# Editing an antibody against a phage head-tail adaptor

A glutamate on a helix of the target, a phage head-tail adaptor, accepts hydrogen bonds from three consecutive backbone positions of the starting antibody Fv. The structures and binding effects described here may be credible, but all are computed and none is measured.

Target: MDKSEIKLRREQALKHYNIWLEAEMAVATSQSYTIGSRSLTRANLSEIREQQKYWRKEIDRLDTIDNYKGRNRTYIAVPRDI

Starting Fv: VH: EVQLVESGGGVVQPGRSLRLSCAASGFSISDNAMHWVRQAPGRGLEWVAVIGGLLPFTHYVDSVKGRFTISRDNSKNTLYLQMNSLRAEDTAVYFCASNAQLLGYALAYWGQGTLVTVSS VL: DIQMTQSPSSLSASVGDRVTITCRASQSSDHPLNWYQQKPGKAPNLLIFATSKLQSGVPSRFSGSGSGTEFTLTISSLQPEDFAAYYCLQYHGGSWTFGQGTRLEIK

Co-folded model of the target and the binder:
Amino acid sequence: MDKSEIKLRREQALKHYNIWLEAEMAVATSQSYTIGSRSLTRANLSEIREQQKYWRKEIDRLDTIDNYKGRNRTYIAVPRDI
Amino acid sequence: EVQLVESGGGVVQPGRSLRLSCAASGFSISDNAMHWVRQAPGRGLEWVAVIGGLLPFTHYVDSVKGRFTISRDNSKNTLYLQMNSLRAEDTAVYFCASNAQLLGYALAYWGQGTLVTVSS
Amino acid sequence: DIQMTQSPSSLSASVGDRVTITCRASQSSDHPLNWYQQKPGKAPNLLIFATSKLQSGVPSRFSGSGSGTEFTLTISSLQPEDFAAYYCLQYHGGSWTFGQGTRLEIK
């Protein structure tokens, strides 16, 4: 996977992560909210949070791949959370 | 470089209206939830409102509900706060702020603020 | 409604001192807590996110910890630029609540 492909996949993963963050905010202020063909409510909070975790892991995976392709870089086990 | 610049503050009488603007650069507001936060002179910070970036939602602190409207124009990369029926207790510096990606619910980017004074 | 109470409200300290500021939430929110620094006439700056993670560019003398309803910000050795107001922030089900603030002053 080259750098341009990693960058594209990371951008897509970040959008998914942010959509699920906003989904949690949205259901806090309303009874239901629709994402694509899905209807979400406060009853779906655990699923919303699981999706946030899934996409966070994907971002972390892609960041690890990008750092490894740098060669001779010291990989530091520091969270990529900012 | 991320930058947020508020404008539209001023001195108004109670019951009047103002519209605040926040021009963003260095990022797209269409991808980020955007907020207004205010600070009365000599007082602490108070969150006022949020509008979704990727999803269409809004929420307000109870004290402004029905009087304030948060909105945005993605083509101008600009956030707005329409403030109607202003009261003396609305006197504050108004900041716009953005959630930063990967920082969860933190308000990471801030403008410098614009002063709204409501006095008779 | 969530209330966030900071202790102390005001503190005098000297350069080099170790300072601890506490933030207590009236209810647990399951969300991490954030810390901000604000200098007079300026916007707040994010110091700590996710309870204990340093924002980019924040000196390592700042640290955060806590869970549940009790959180702390620690400055291990005060510098002249650290004299400012400090605020905690937490998201709780549709709203963001700031603590009332702590003013840190030079002794």

That glutamate is Glu22. Numbering is sequential along each chain. Antibody residues carry a VH or VL label, and unlabelled residues belong to the target. Each mutant is made from and compared with the incumbent, the best design so far.

## VH G53A/F57Y

Problem: What do an added methyl and hydroxyl do in CDR-H2?

Solution: Computed binding stays about level, so the starting design remains the incumbent. Although the pose shifts, VH Ala53 keeps the backbone hydrogen bond to Glu22, and VH Tyr57 covers Glu22, Met25 and Ala26 as phenylalanine does.

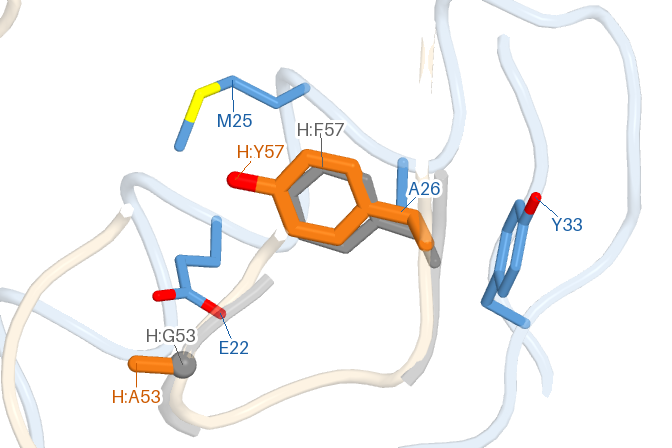
VH G53A/F57Y near Glu22, Met25, Ala26 and Tyr33, with old side chains gray, new ones orange and target residues blue. These views use one predicted model apiece and draw its polar contacts as dashes; the text counts only contacts that most of the models share.

## VH G52K

Problem: How does lysine fare in place of this CDR-H2 glycine?

Solution: Predicted affinity falls steeply, and the edit is dropped. VH Gly52 only grazes Glu22, while the mutant cannot be placed reliably on the target. Lysine complements glutamate in charge, but there may be no room for it.

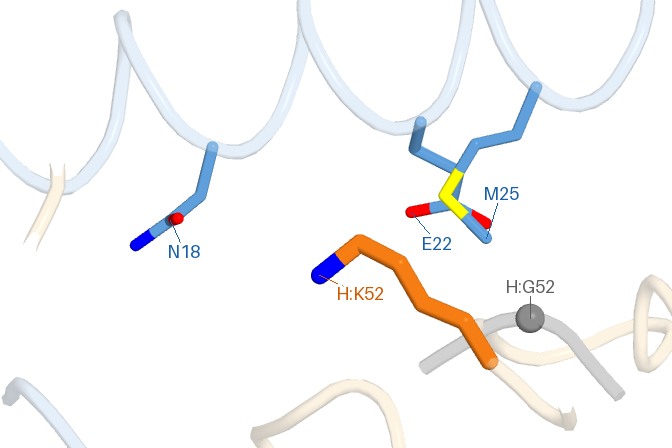
VH G52K with Asn18, Glu22 and Met25.

## VH F57K

Problem: What happens when the CDR-H2 ring becomes a charged chain?

Solution: Computed binding goes down, and the incumbent stays. VH Lys57 retains Ala26 but gives up Glu22 and Met25. The pose shifts, and VH Pro56 leaves Tyr33. A flexible lysine probably covers this helix less well than a flat ring.

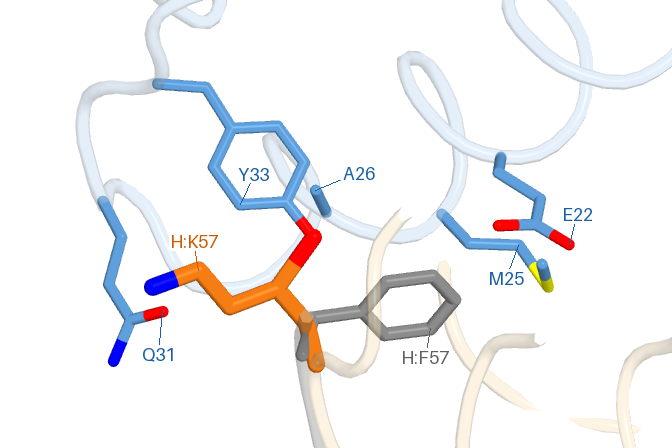
VH F57K with Glu22, Met25, Ala26, Gln31 and Tyr33.

## VH G52L and VL Y91M

Problem: What follows from leucine in CDR-H2 and methionine in CDR-L3?

Solution: Predicted affinity falls, so neither is kept. VH Leu52 presses against Glu22 and Met25, while VL Met91, like the tyrosine, only skims the target. The shifted pose gains contacts with Gln31 and Arg56, but VH Leu55 loses its packing against Glu22 and Ala23, and VH Pro56 loses Tyr33. Crowding at VH 52 would fit both substitutions there, though the VL edit may contribute.

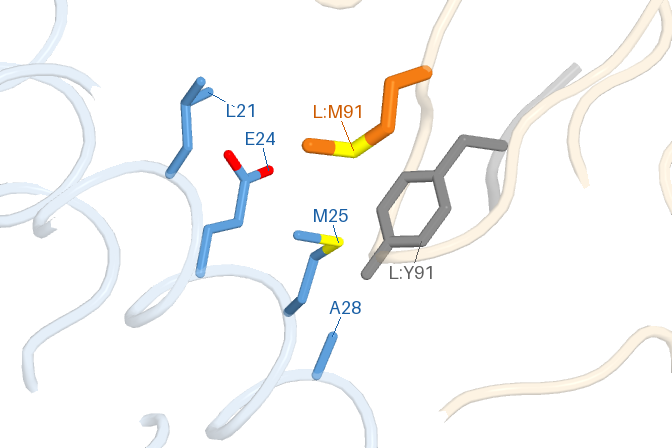
VL Y91M with Leu21, Glu24, Met25 and Ala28.

## VH D31V/Q101N

Problem: What comes of removing a CDR-H1 charge and shortening a CDR-H3 amide?

Solution: Computed binding hardly moves, and the incumbent stands. VH Val31 forfeits the salt bridge to Lys15, and VH Leu55 loses Tyr33. VH Asn101 exchanges Leu14 for hydrogen bonds to Tyr17 and Asn18 and packing against Asn18 and Leu21. Gains and losses may cancel.

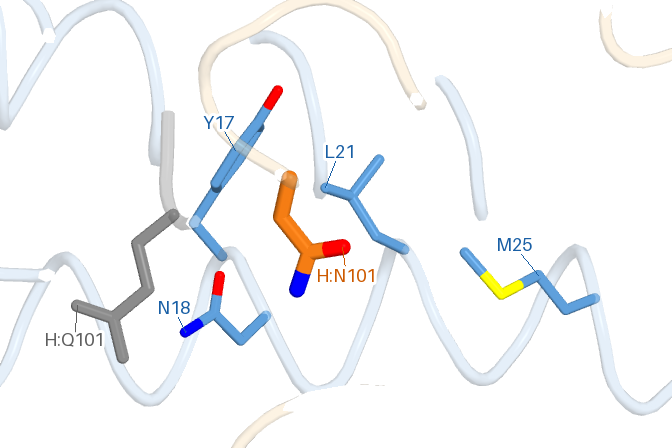
VH Q101N with Tyr17, Asn18, Leu21 and Met25, the old binder overlaid on the new pose.

## VH L55I/L103K

Problem: How do isoleucine in CDR-H2 and lysine in CDR-H3 fare together?

Solution: Predicted affinity rises, making this mutant the incumbent. VH Ile55 trades Ile35 for Ile19 while keeping Glu22, Ala23 and Tyr33, a largely nonpolar patch suited to a branched hydrocarbon. Neither leucine nor lysine at VH 103 touches the target consistently. The two edits' shares cannot be separated here.

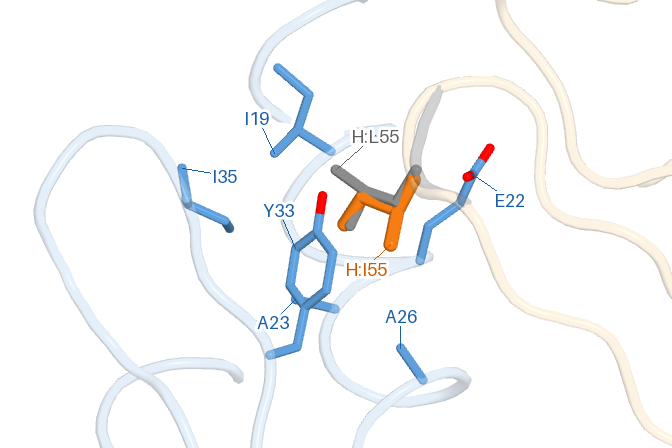
VH L55I with Ile19, Glu22, Ala23, Ala26, Tyr33 and Ile35.

## VH L54I/L102H

Problem: What if leucines in CDR-H2 and CDR-H3 become isoleucine and histidine?

Solution: Predicted affinity is about unchanged, and neither edit is kept. VH Ile54 adds packing against Glu22. VH His102 keeps Tyr17, Arg56 and Ile59 and adds a backbone hydrogen bond to Arg56. Bonds to Asn18 and Tyr17 appear elsewhere, perhaps offset by lost packing against Ile19 and Leu14.

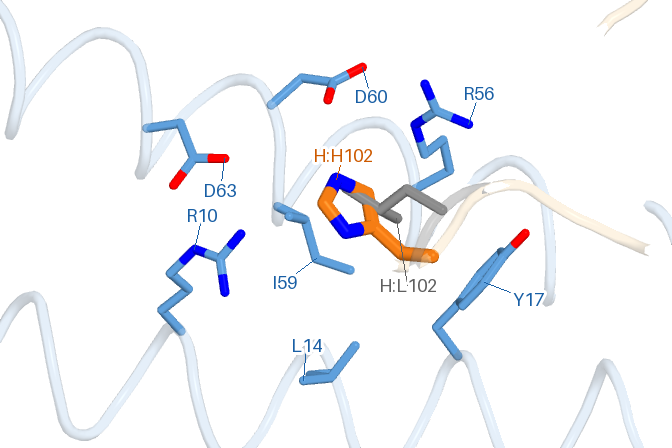
VH L102H with Leu14, Tyr17, Arg56, Ile59 and nearby target residues.

## VH L54I/Y105F

Problem: What if the same isoleucine accompanies removal of a CDR-H3 hydroxyl?

Solution: Computed binding holds steady, as does the incumbent. VH Ile54 again keeps Asn18 and Ile19 and its backbone bond to Glu22. VH Phe105 loses tyrosine's hydrogen bonds to Glu24, Gln52 and the Leu21 backbone, yet still lies against Leu21, Glu24 and Met25. The ring seems to matter more than the hydroxyl.

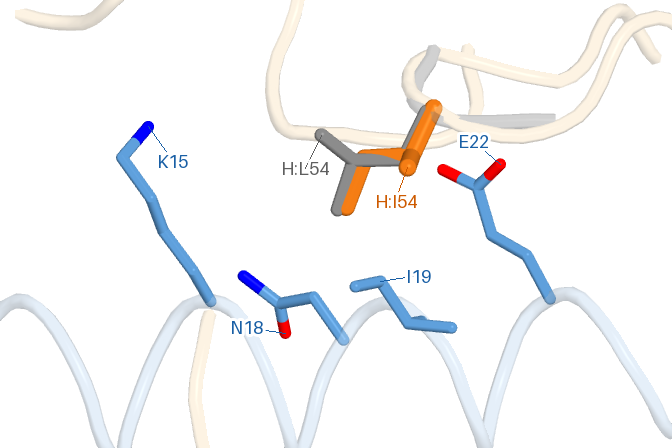
VH L54I with Lys15, Asn18, Ile19 and Glu22.

## VH P56D

Problem: What does aspartate do in place of the CDR-H2 proline?

Solution: Predicted affinity shows no clear change, so proline stays. Packing against Tyr33, on a target strand, gives way to a backbone hydrogen bond with the same residue, apparently an even exchange.

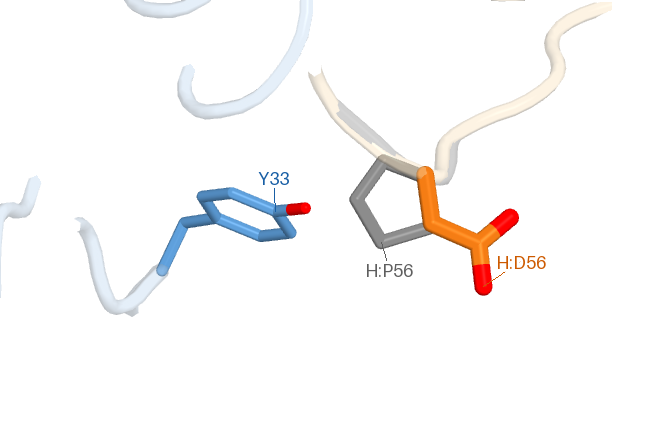
VH P56D with Tyr33.

## VH Q101E

Problem: What is the effect of turning this CDR-H3 amide into an acid?

Solution: Computed binding is much the same, and the edit is set aside. VH Glu101 keeps Leu14 and adds a salt bridge to Arg10. The cost of taking the charges out of water may offset their attraction.

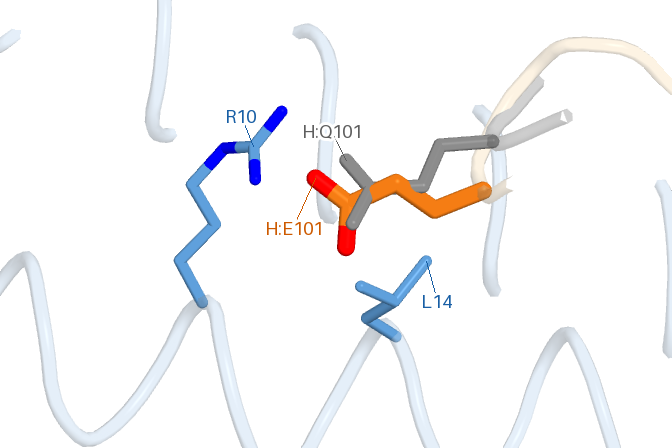
VH Q101E with Arg10 and Leu14.

## VH N32Q/F57G

Problem: What follows from a longer CDR-H1 amide and glycine in CDR-H2?

Solution: Computed binding goes down, and both edits are dropped. VH Gln32, like asparagine, just brushes Glu22, whereas VH Gly57 abandons Glu22, Met25 and Ala26. VH Ala33 also loses its backbone bond to Glu22, VH Ile55 loses Ile19, and VH Pro56 loses Tyr33. Given the F57K result, the missing ring is the likelier cause.

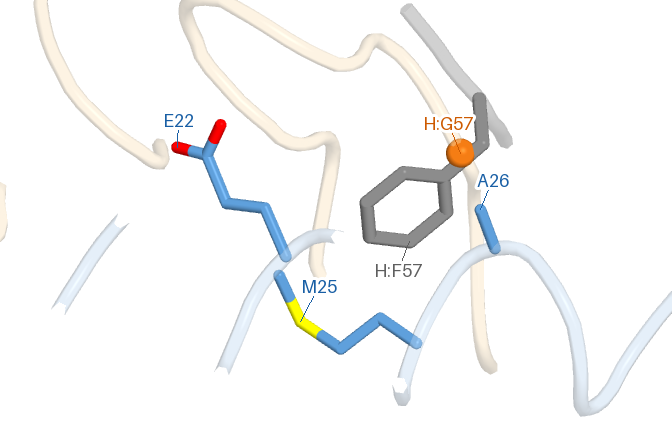
VH F57G with Glu22, Met25 and Ala26.

## VH Q101L

Problem: How does a hydrocarbon fare at this CDR-H3 position?

Solution: Predicted affinity stays roughly level, so glutamine remains. VH Leu101 rests against Leu14 just as glutamine does. Elsewhere, VH Phe57 takes over Tyr33 from VH Pro56, and VL His31 loses its hydrogen bond to Arg49. VH 101 appears indifferent to polarity.

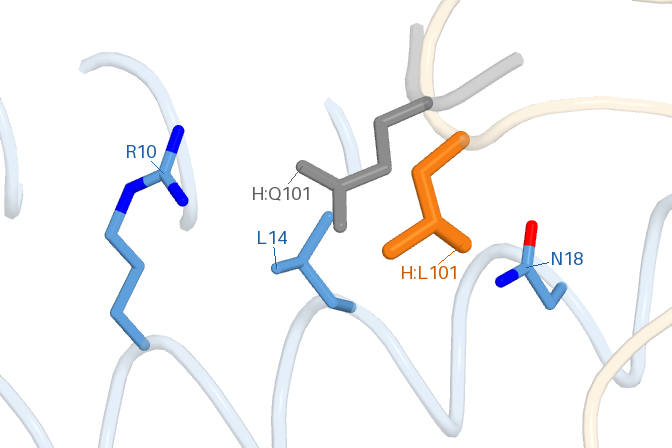
VH Q101L with Arg10, Leu14 and Asn18.

## VH N99H

Problem: What happens when a CDR-H3 asparagine becomes histidine?

Solution: Computed binding goes up, and this mutant becomes the incumbent. VH Asn99 scarcely reaches Met25, but histidine settles against it. Methionine's flexible, sulfur-bearing chain pairs well with rings, which plausibly explains the gain even though VH Tyr105 loses its hydrogen bonds to Glu24 and Gln52.

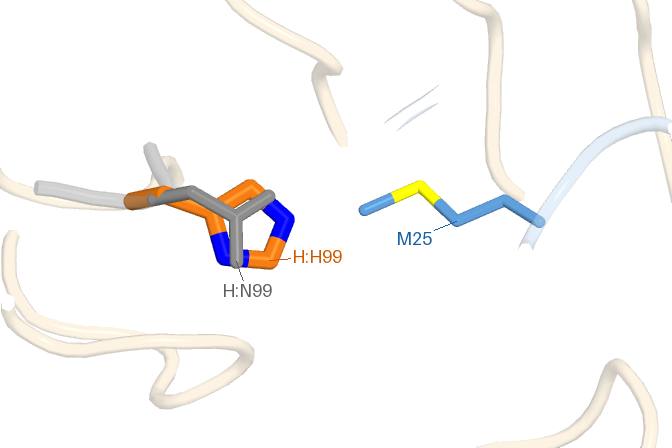
VH N99H with Met25.

## VH L102I and VL G94S

Problem: What do isoleucine in CDR-H3 and serine in CDR-L3 do together?

Solution: Predicted affinity falls, and the incumbent stays. VH Ile102 keeps Arg56 and Ile59 and gains a backbone bond to Arg56, but loses Tyr17. VL Ser94, like glycine, is peripheral near Ala28. VH Tyr105 regains its two lost bonds, and VL Tyr91 meets Met25. Leucine and histidine at VH 102 both reach Tyr17, so losing it may matter, although the serine cannot be excluded.

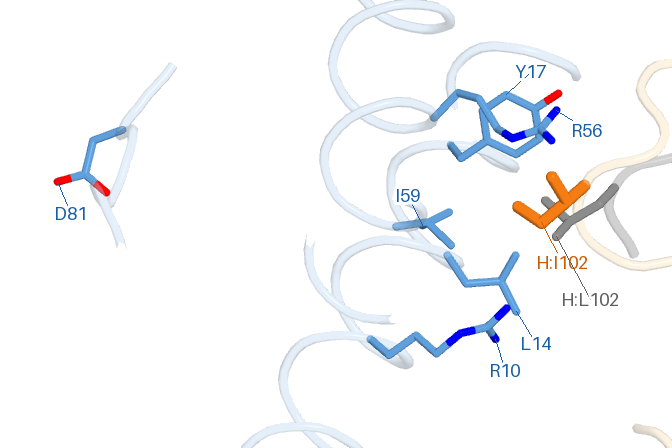
VH L102I with Tyr17, Arg56, Ile59 and nearby target residues.

## VH H99W/G104W

Problem: How do two tryptophans fare in CDR-H3?

Solution: Computed binding goes down sharply, so neither is retained. VH Trp99 extends from Met25 to Leu21 and Glu22, but VH Trp104 loses glycine's backbone bond to Asp81 and only grazes Tyr17 and Arg56. VH Ala33 leaves Met25, and VH Tyr105 swaps packing against Glu24 for a hydrogen bond. Either bulky ring could be distorting the fit.

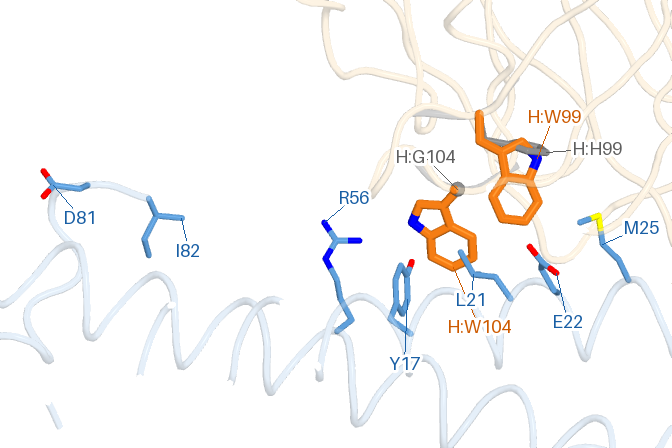
VH H99W/G104W with Tyr17, Leu21, Glu22, Met25, Arg56, Asp81 and Ile82.

## VH I55L

Problem: What happens when this CDR-H2 position returns to leucine?

Solution: Predicted affinity barely changes, and isoleucine stays. VH Leu55 keeps all of isoleucine's contacts and adds Ile35, while VH Pro56 gains a backbone bond to Tyr33. The isomers look interchangeable, hinting that the earlier gain involved VH Lys103, for reasons the contacts do not reveal.

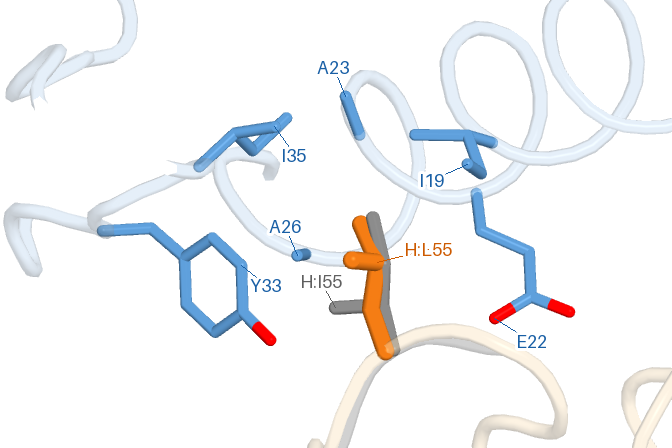
VH I55L with Ile19, Glu22, Ala23, Ala26, Tyr33 and Ile35.

## VH H99F/Y105I

Problem: What if two CDR-H3 rings become phenylalanine and isoleucine?

Solution: Predicted affinity falls a long way, and the incumbent holds. VH Phe99 still meets Met25, but VH Ile105 keeps only its packing against Leu21, losing Glu24, Met25 and the hydrogen bond. VL Tyr91 gains Met25 as VH Ala33 loses it. Since phenylalanine is tolerated at VH 105, ring loss there is a likely cause, though VH Phe99 may share responsibility.

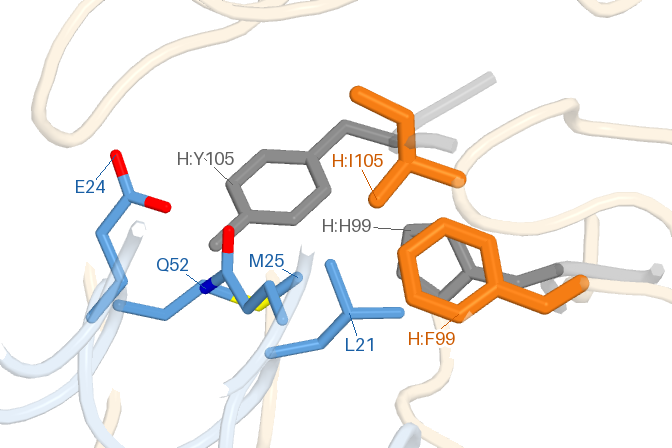
VH H99F/Y105I with Leu21, Glu24, Met25 and Gln52.

## VH P56V and VL F49M

Problem: What comes of valine in CDR-H2 and methionine in the VL framework?

Solution: Computed binding is about the same, and neither edit is kept. VH Val56 loosens proline's contact with Tyr33, and VL Met49 loses phenylalanine's faint touch on Asp81. Both contacts seem dispensable.

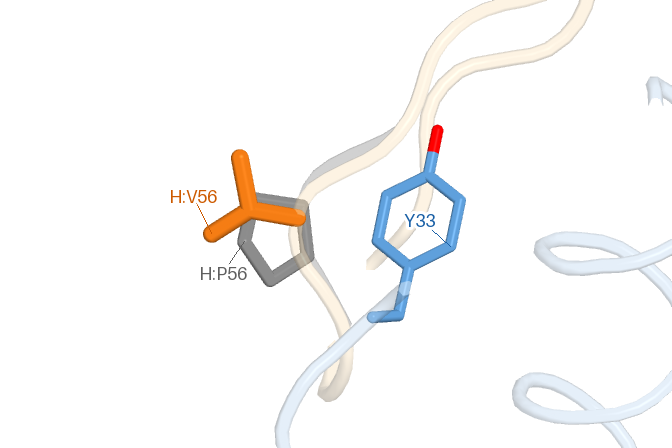
VH P56V with Tyr33.

## The final design: VH L55I/N99H/L103K

The best design carries these three edits. Its predicted affinity is far higher than the starting design's, and its interface is modelled with moderate confidence.

Final Fv: VH: EVQLVESGGGVVQPGRSLRLSCAASGFSISDNAMHWVRQAPGRGLEWVAVIGGLIPFTHYVDSVKGRFTISRDNSKNTLYLQMNSLRAEDTAVYFCASHAQLKGYALAYWGQGTLVTVSS VL: DIQMTQSPSSLSASVGDRVTITCRASQSSDHPLNWYQQKPGKAPNLLIFATSKLQSGVPSRFSGSGSGTEFTLTISSLQPEDFAAYYCLQYHGGSWTFGQGTRLEIK

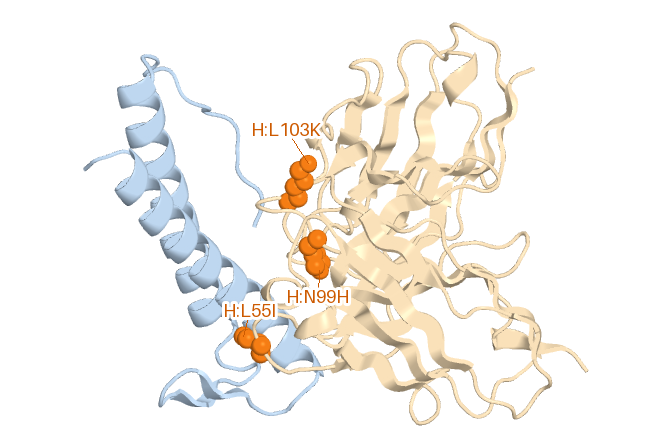
The final complex, with the target pale blue, the binder pale orange and side chains that differ from the start as orange spheres.

## What this target wants

The predictions favor a binder centred on Glu22 and Met25. Glu22 takes backbone hydrogen bonds from VH Ala33 and VH 53 to 55, with leucine or isoleucine at VH 54 and 55 covering the neighbouring surface. Met25 favors rings: phenylalanine or tyrosine at VH 57 and 105, and histidine at VH 99, with the unedited VL Trp96 alongside. Leucine or histidine at VH 102 spans Tyr17, Arg56 and Ile59. Lysine at VH 103 accompanies a predicted gain without a steady contact, while VH 56 and 101 tolerate varied chemistry.

The predictions argue against enlarging VH Gly52 and removing the ring at VH 57. From paired edits, they also caution against isoleucine at VH 102 or 105 and tryptophans at VH 99 and 104. At this site, they favor close, well-sized packing over extra salt bridges or hydrogen bonds.